The target is a prophage protein from Gammaproteobacteria.

Target sequence: MIVPVDVNRDEHGYWTHPALTRSGCETPAELCYWLRTHGLECFVMTMRDEATEAFAAGFTDEAPDARGWLLEPPDNDGWFLGSVHDTSDGPVCYWFRNTTKA

Starting nanobody (both chains are numbered sequentially): QVQLVESGGGLVQVGGSLRLSCVVSGSIFDVGALGWYRQAPGKRREMVADIYASGDTKYAGSVKGRFTISRDNAKKTSYLQMNNVKPEDTGVYYCRLNLLRNYWGQGTQVTVSS

Modelled complex:
Amino acid sequence: MIVPVDVNRDEHGYWTHPALTRSGCETPAELCYWLRTHGLECFVMTMRDEATEAFAAGFTDEAPDARGWLLEPPDNDGWFLGSVHDTSDGPVCYWFRNTTKA
Amino acid sequence: QVQLVESGGGLVQVGGSLRLSCVVSGSIFDVGALGWYRQAPGKRREMVADIYASGDTKYAGSVKGRFTISRDNAKKTSYLQMNNVKPEDTGVYYCRLNLLRNYWGQGTQVTVSS
Repeated sequence: MIVPVDVNRDEHGYWTHPALTRSGCETPAELCYWLRTHGLECFVMTMRDEATEAFAAGFTDEAPDARGWLLEPPDNDGWFLGSVHDTSDGPVCYWFRNTTKA
Repeated sequence: QVQLVESGGGLVQVGGSLRLSCVVSGSIFDVGALGWYRQAPGKRREMVADIYASGDTKYAGSVKGRFTISRDNAKKTSYLQMNNVKPEDTGVYYCRLNLLRNYWGQGTQVTVSS
């Protein structure tokens, strides 16, 4: 059972849950299978959509990252952070939640 | 590749009902959230309803009690049942799959006439 752990974002605001790091997943298909086998659901958020002002400010910096992104889950019902990482379209985060009936 | 195809849009009278469907292909379906969003002319696209893999639902306040979102994982389909529609429900309705990224359908027009 994968559980919430303390989040310690790096100097750029990125972080990955240790269980996800240990999974060795490299592709979307591997990650989807990993989620299913661990009874997890996922909700993805993008900095562009969720922190528009901070995201826009980052485009004017020479090294845009996730530092200005105040992370908030979809709701207050059992979500924990899976990752905050960079993509070609800017930073994204994964929220994980354990499901009782997958 | 992941594709989302909406259907069921059209003209509906004030107070009437309409059911939208969204069929998802090309992806693992049962670990992601499904949603319906809408965009009225001159406005931003806004959330109408979400249904999580757990079955939990979330609704915009303006549609709560009138609209119902559901999912059929065997058919890889999301449904939006729209009851007691109002003129402000007019807009393009988009199906959304939230699974490691957001995937969007092309949209289906709903027009509420008096």

All structures and outcomes here are computed rather than measured, with each effect judged by comparing predicted interfaces.

## Design 1: position 56

The first edit changes aspartate 56 to tryptophan in the binder's CDR2. Asp56 forms a salt bridge with target Arg97, although it also lies near the like-charged target Asp77. The design scores far below the starting nanobody, which remains the running best. No reliable complex emerges, so the new contacts are unknown. Losing the charge pair and forcing a large ring into a polar site may both contribute.

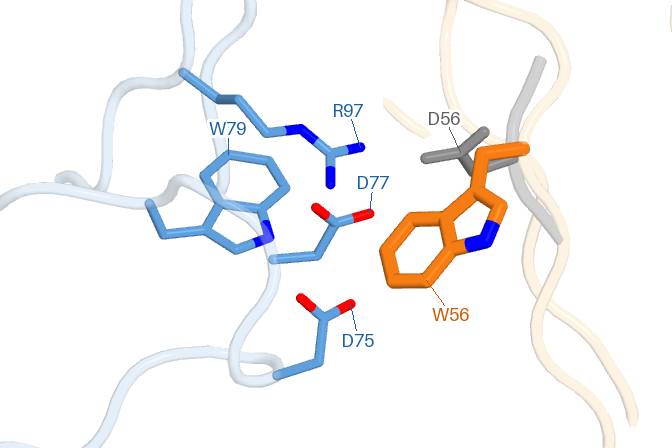
Aspartate 56 (gray) to tryptophan (orange), laid onto the earlier design's pose, with target Asp75, Asp77, Trp79 and Arg97 in blue. Each close-up shows one of several predicted models, with close polar atoms joined by dashes; the text counts only contacts that most of the models share.

## Design 2: position 52

Next comes tyrosine 52 to isoleucine, replacing a CDR2 ring that rests against target Phe43 and Trp79. This edit is predicted to impair binding severely and is dropped. The binder cannot be placed with confidence. A short, branched side chain is probably a poor substitute for a flat ring against these aromatic residues.

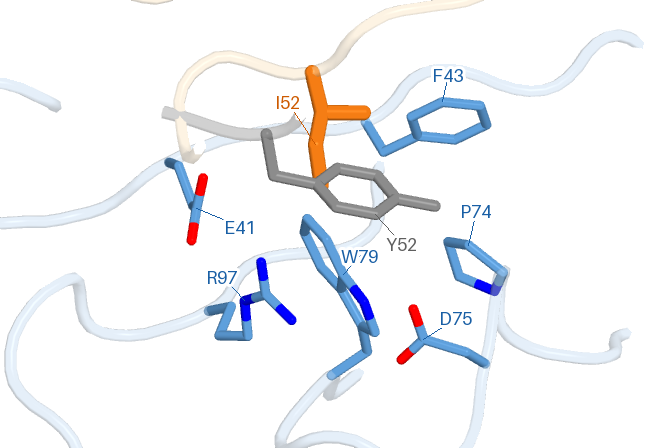
Tyrosine 52 to isoleucine, with target residues including Phe43 and Trp79.

## Design 3: position 100

In CDR3, Leu100 fits among target Pro28, Leu31, Cys32 and Tyr94. Changing leucine 100 to threonine scores about level with the running best, and the edit is not kept. Thr100 touches only Pro28, and binder Leu99 loses target Cys32. Binder Ile28, however, gains target Pro28 and Ala29, which may offset the losses.

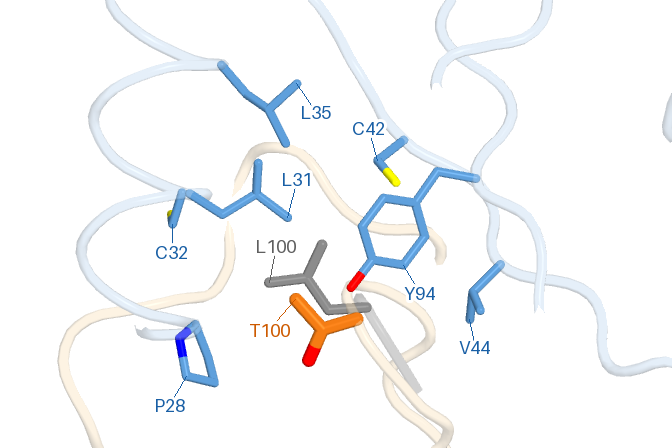
Leucine 100 to threonine, with target residues including Pro28, Leu31, Cys32 and Tyr94.

## Design 4: position 28

The edit is isoleucine 28 to tyrosine, at a CDR1 position that touches target Cys32. The design comes out ahead in the prediction and becomes the running best. Tyr28 keeps Cys32 and extends to Tyr33 and Arg36 on the same target helix, while binder Tyr52 picks up target Pro74. Broader coverage of the helix is the likely benefit.

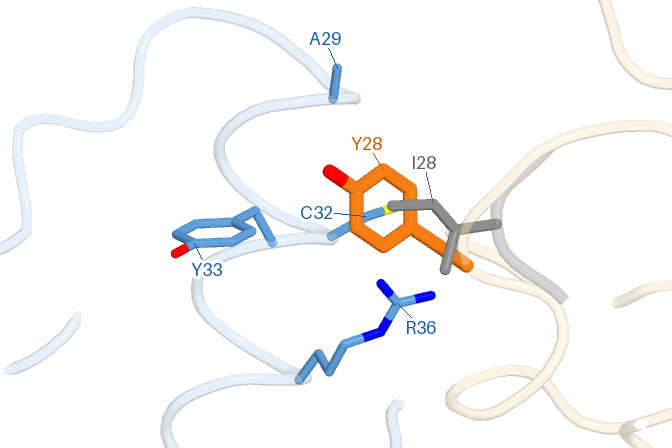
Isoleucine 28 to tyrosine, with target Ala29, Cys32, Tyr33 and Arg36.

## Design 5: positions 28, 52 and 99

This design combines tyrosine 28 to isoleucine, tyrosine 52 to phenylalanine and leucine 99 to isoleucine. On the target, Tyr28 covers Cys32, Tyr33 and Arg36; Tyr52 meets Phe43, Pro74 and Trp79; and Leu99 touches Cys32. The combination scores far below the running best and is discarded. Ile28 retreats to Cys32 alone, while Phe52 and Ile99 keep their predecessors' partners. Reduced helix coverage or the missing hydroxyl at 52 could matter, but the edits cannot be separated.

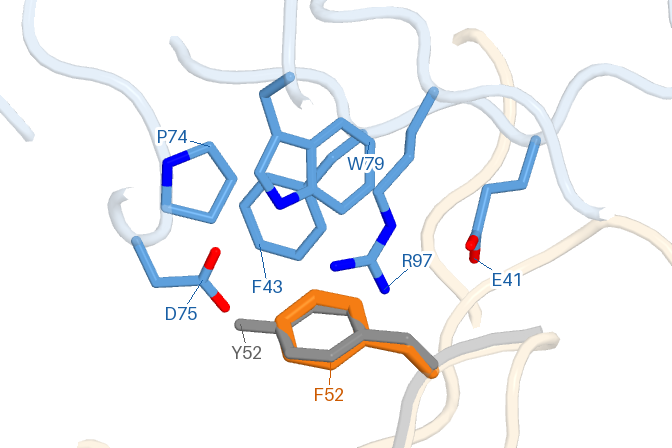
Tyrosine 52 to phenylalanine, with target residues including Phe43, Pro74 and Trp79.

## Design 6: position 98

Here the edit is asparagine 98 to tyrosine. In CDR3, Asn98 lies against Phe43 and Val44 of a target strand and hydrogen-bonds to the Val44 backbone. The design falls far behind in the prediction and is set aside. It yields no dependable binding arrangement, plausibly because a bulky ring cannot reproduce a short amide's close approach to the backbone.

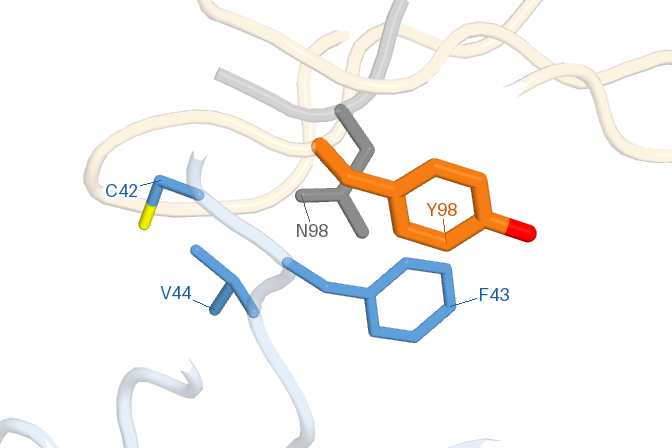
Asparagine 98 to tyrosine, with target Cys42, Phe43 and Val44.

## Design 7: positions 28, 31 and 100

The edits are tyrosine 28 to phenylalanine, valine 31 to aspartate and leucine 100 to phenylalanine. Tyr28 lies along the target helix, and Leu100 fills the patch around target Leu31. Val31 touches target Leu35 and Arg36 and shares a backbone hydrogen bond with target Cys42.

Predicted binding is essentially unchanged, so the running best stays. Phe100 additionally reaches target Leu35 and Cys42, and Phe28 shifts toward target Pro28 and Ala29. Asp31 gives up the backbone bond but forms a salt bridge with Arg36, as binder Asp30 loses its own. Gains and losses may roughly cancel.

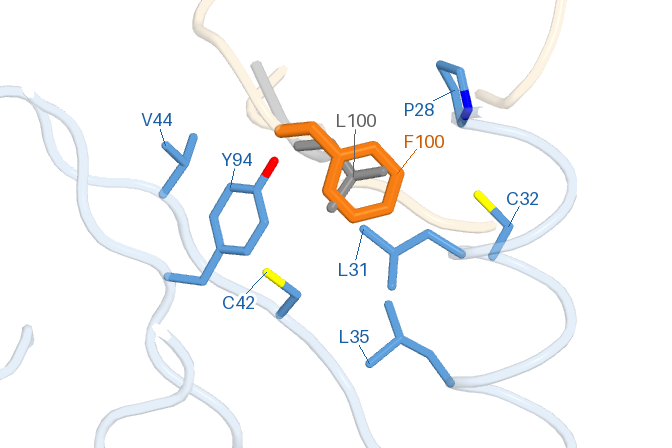
Leucine 100 to phenylalanine, with target residues including Leu31, Leu35, Cys42 and Tyr94.

## Design 8: position 98

Changing asparagine 98 to arginine replaces the amide bonded to the backbone of target Val44 with a long, charged side chain. The edit is predicted to impair binding greatly and is not retained. As with tyrosine, no convincing complex forms. That such different large residues fare alike suggests this site needs a compact hydrogen-bonding group.

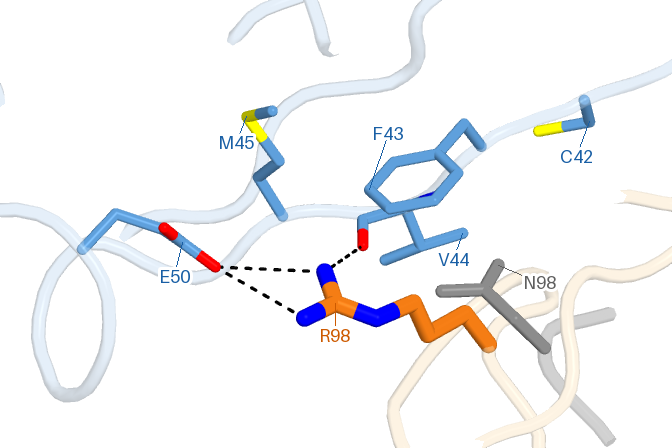
Asparagine 98 to arginine, with target residues including Phe43, Val44 and Glu50.

## Design 9: position 100

The edit leucine 100 to asparagine puts an amide where the binder meets target Pro28, Leu31, Cys32 and Tyr94. It scores below the running best, and leucine stays. Asn100 retains only Pro28 and Tyr94, and binder Tyr28 slips off target Tyr33 and Arg36. Since the smaller threonine is tolerated, size alone is an unlikely explanation. The more polar amide may suit this largely nonpolar patch less well.

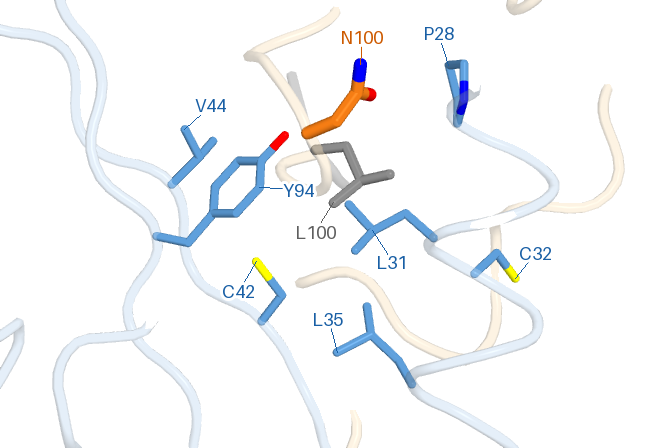
Leucine 100 to asparagine, with target residues including Pro28, Leu31, Cys32 and Tyr94.

## Design 10: positions 53, 58 and 102

This design carries alanine 53 to lysine, lysine 58 to phenylalanine and asparagine 102 to tyrosine. Ala53 touches target Glu41 and hydrogen-bonds to it through its own backbone. Lys58 only grazes target Pro74, as Asn102 does target Val44. The design comes out behind in the prediction, and none of its edits is kept. Lys53 preserves the Glu41 bond and adds target Thr99, Phe58 meets target Asp75, and Tyr102 meets target Thr46. These added contacts do not explain the decline.

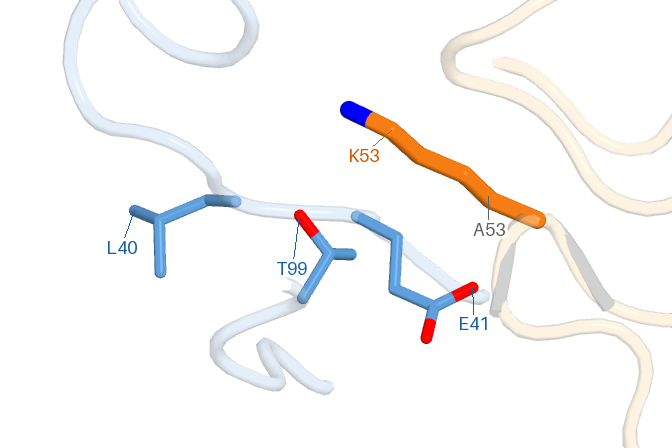
Alanine 53 to lysine, with target Leu40, Glu41 and Thr99.

## Design 11: positions 30, 53 and 100

Aspartate 30 to glutamate is joined by alanine 53 to isoleucine and leucine 100 to arginine. Asp30 pairs with target Arg36, Ala53 sits against target Glu41, and Leu100 occupies the nonpolar patch. The result scores far below the running best and is abandoned. The prediction settles on no trustworthy complex. Burying a charge at 100 is a plausible cause, though either other edit could contribute.

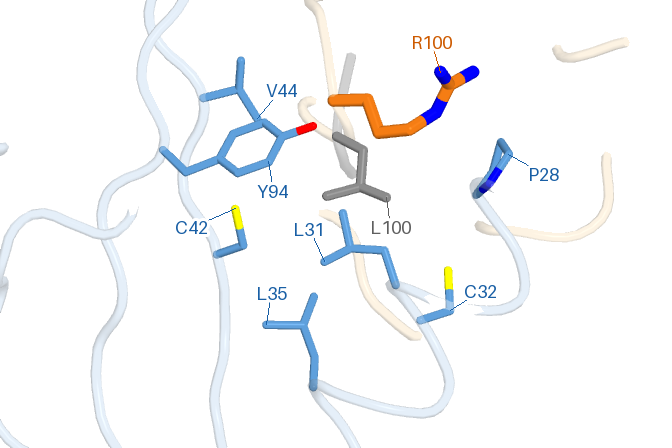
Leucine 100 to arginine, with target residues including Leu31, Cys32, Leu35 and Tyr94.

## Design 12: position 54

In CDR2, Ser54 hydrogen-bonds to target Arg97. The edit serine 54 to arginine is predicted to improve binding, and it joins Tyr28 in the new running best. Arg54 forms a salt bridge with target Asp77, bonds through its backbone to target Glu41, and lies along target Arg97, Thr99 and Lys101. Its longer reach apparently outweighs the nearby positive charge of Arg97.

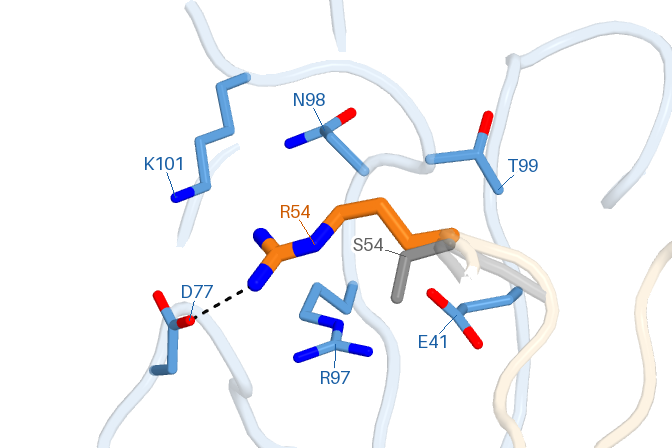
Serine 54 to arginine, with target residues including Glu41, Asp77, Arg97, Thr99 and Lys101.

## Design 13: position 101

Changing arginine 101 to glutamate reverses the charge of a CDR3 residue that merely brushes target Val44. The design scores much the same as the running best and is not adopted. Glu101 is just as marginal a contact, so charge here seems to matter little.

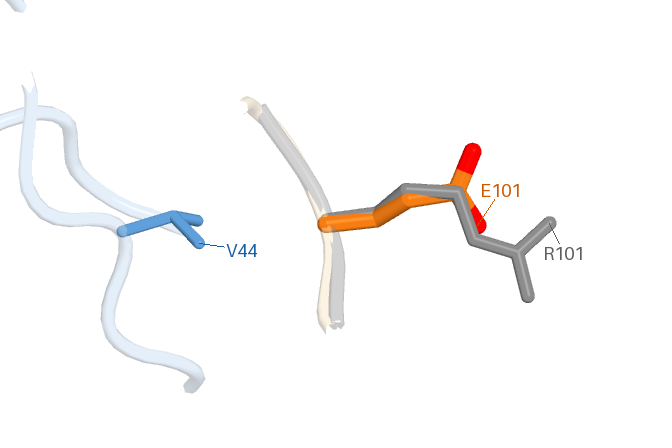
Arginine 101 to glutamate, with target Val44.

## Design 14: position 34

The edit leucine 34 to methionine affects a CDR1 residue with no consistent target partner. It comes out neither ahead nor behind in the prediction, and leucine is retained. Met34 also stays clear of the target, which probably explains why this conservative swap goes unnoticed.

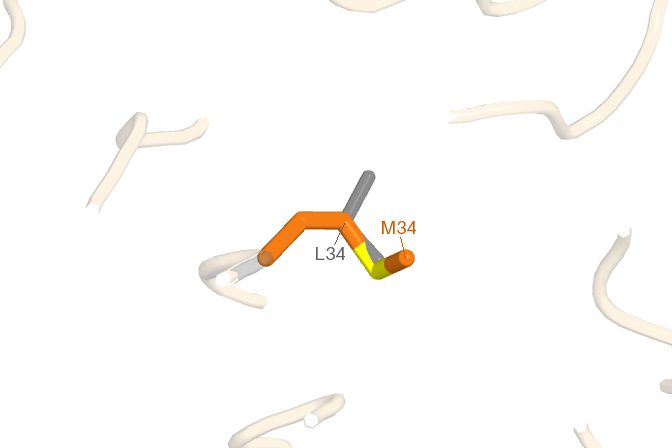
Leucine 34 to methionine, with no target residue close enough to draw.

## Design 15: positions 28, 33 and 52

The edits are tyrosine 28 to leucine, alanine 33 to valine and tyrosine 52 to tryptophan. Tyr28 spans target Cys32, Tyr33 and Arg36, while Ala33 and Tyr52 both touch target Phe43, with Tyr52 also meeting target Trp79.

Together they are predicted to impair binding sharply, and all are dropped. Leu28 holds only Cys32. Val33 keeps Phe43, but Trp52 trades it for target Asn76. New polar links, including binder Lys58 to target Asp75, evidently do not compensate. Enlarging both neighbours of Phe43 may crowd the site, although no edit is tested alone.

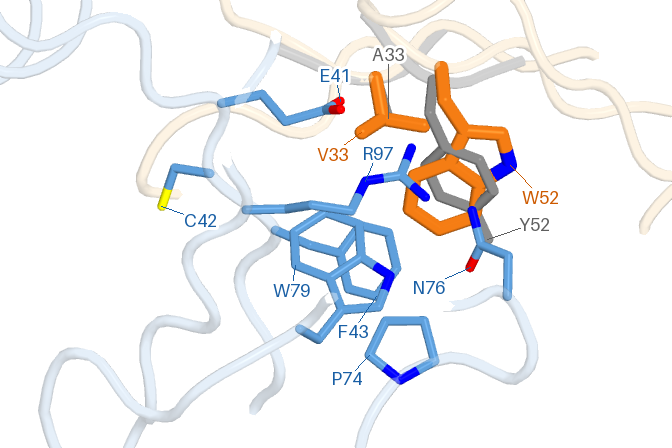
Tyrosine 52 to tryptophan and alanine 33 to valine, with target residues including Phe43, Asn76 and Trp79.

## Design 16: positions 28, 99 and 100

This design combines tyrosine 28 to isoleucine, leucine 99 to isoleucine and leucine 100 to threonine. All the outgoing residues touch target Cys32. Tyr28 also reaches target Tyr33 and Arg36, and Leu100 reaches target Pro28, Leu31 and Tyr94. The combination scores above the running best and replaces it.

Ile28 now covers the same helix residues as tyrosine. Ile99 keeps Cys32 and adds a backbone-to-backbone hydrogen bond with target Val44, while Thr100 touches Leu31 and Tyr94. In CDR2, Arg54 loses its salt bridge to target Asp77, but Asp56 bonds to target Asn76 and Lys58 pairs with target Asp75. The binder seems to reseat as a whole, so no single edit earns the credit. The same edits at 28 and 99 appear in design 5, which suggests their value depends on the surrounding residues.

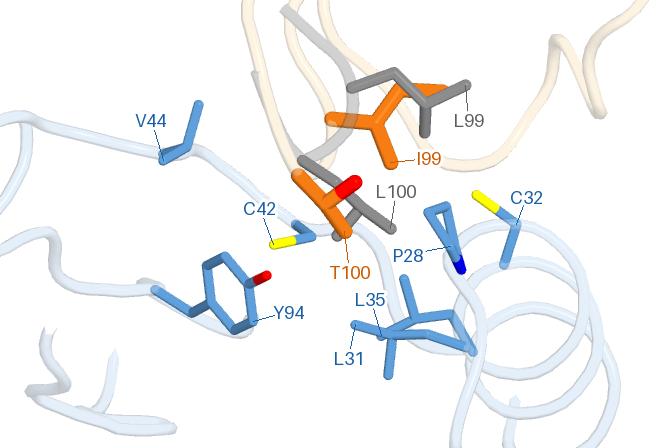
Leucine 100 to threonine and leucine 99 to isoleucine, with target residues including Leu31, Cys32, Val44 and Tyr94.

## Design 17: positions 28, 53 and 58

Isoleucine 28 to glutamate accompanies alanine 53 to asparagine and lysine 58 to histidine. Ile28 lies along the target helix, Ala53 bonds to target Glu41, and Lys58 pairs with target Asp75. The design lands far behind in the prediction and is discarded. Glu28 touches target Pro28 and Cys32 but leaves Tyr33 and Arg36. Asn53 keeps the Glu41 bond, whereas His58 has no lasting partner. Reduced helix coverage and the lost Asp75 salt bridge may share the blame.

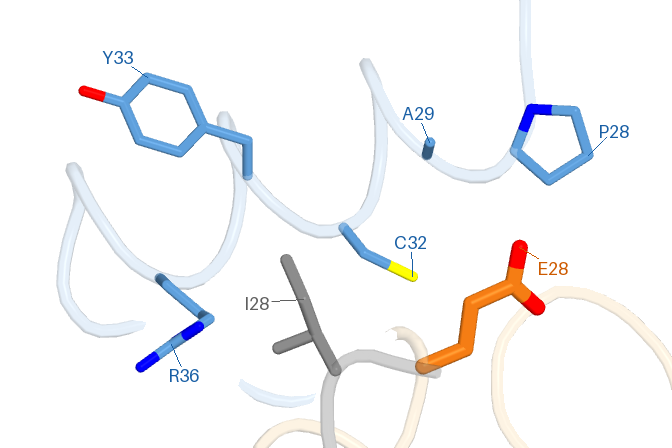
Isoleucine 28 to glutamate, with target residues including Pro28, Cys32, Tyr33 and Arg36.

## What the predictions favor

Design 16 is the best overall, scoring far above the starting nanobody with a confidently predicted interface. With position 28 back to isoleucine, it differs from the start by Arg54, Ile99 and Thr100.

Final sequence: QVQLVESGGGLVQVGGSLRLSCVVSGSIFDVGALGWYRQAPGKRREMVADIYARGDTKYAGSVKGRFTISRDNAKKTSYLQMNNVKPEDTGVYYCRLNITRNYWGQGTQVTVSS

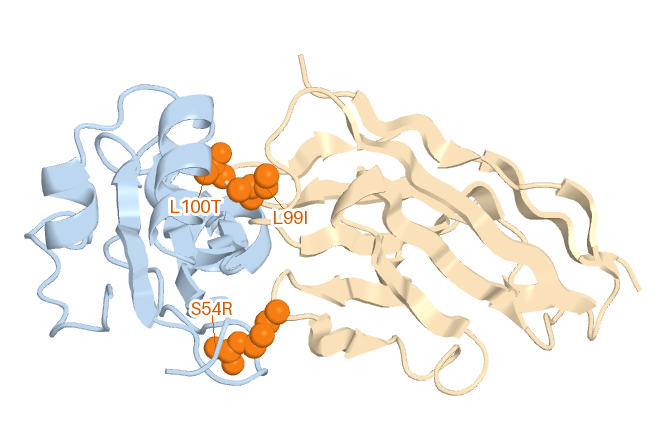
The final complex, with the target in pale blue, the binder in pale orange and the side chains that differ from the start as orange spheres.

Against the target helix, the predictions favor a hydrophobic or aromatic residue at binder position 28 that reaches Cys32, Tyr33 and Arg36, with Asp30 supplying a salt bridge. Position 100 accepts leucine or threonine, but asparagine is disfavored and arginine is suspect.

Along the target strand, they favor a compact Asn98 and backbone bonds from binder Val31 and Ile99 to target Cys42 and Val44. Binder Tyr52 belongs against target Phe43 and Trp79, as every design replacing it scores far lower. At the polar edge, the preferred binder residues are a long Arg54, an acidic Asp56 facing target Arg97, and Lys58 near target Asp75.

Large replacements at binder positions 56 and 98 are best avoided, while the edits tried at 34 and 101 make little predicted difference.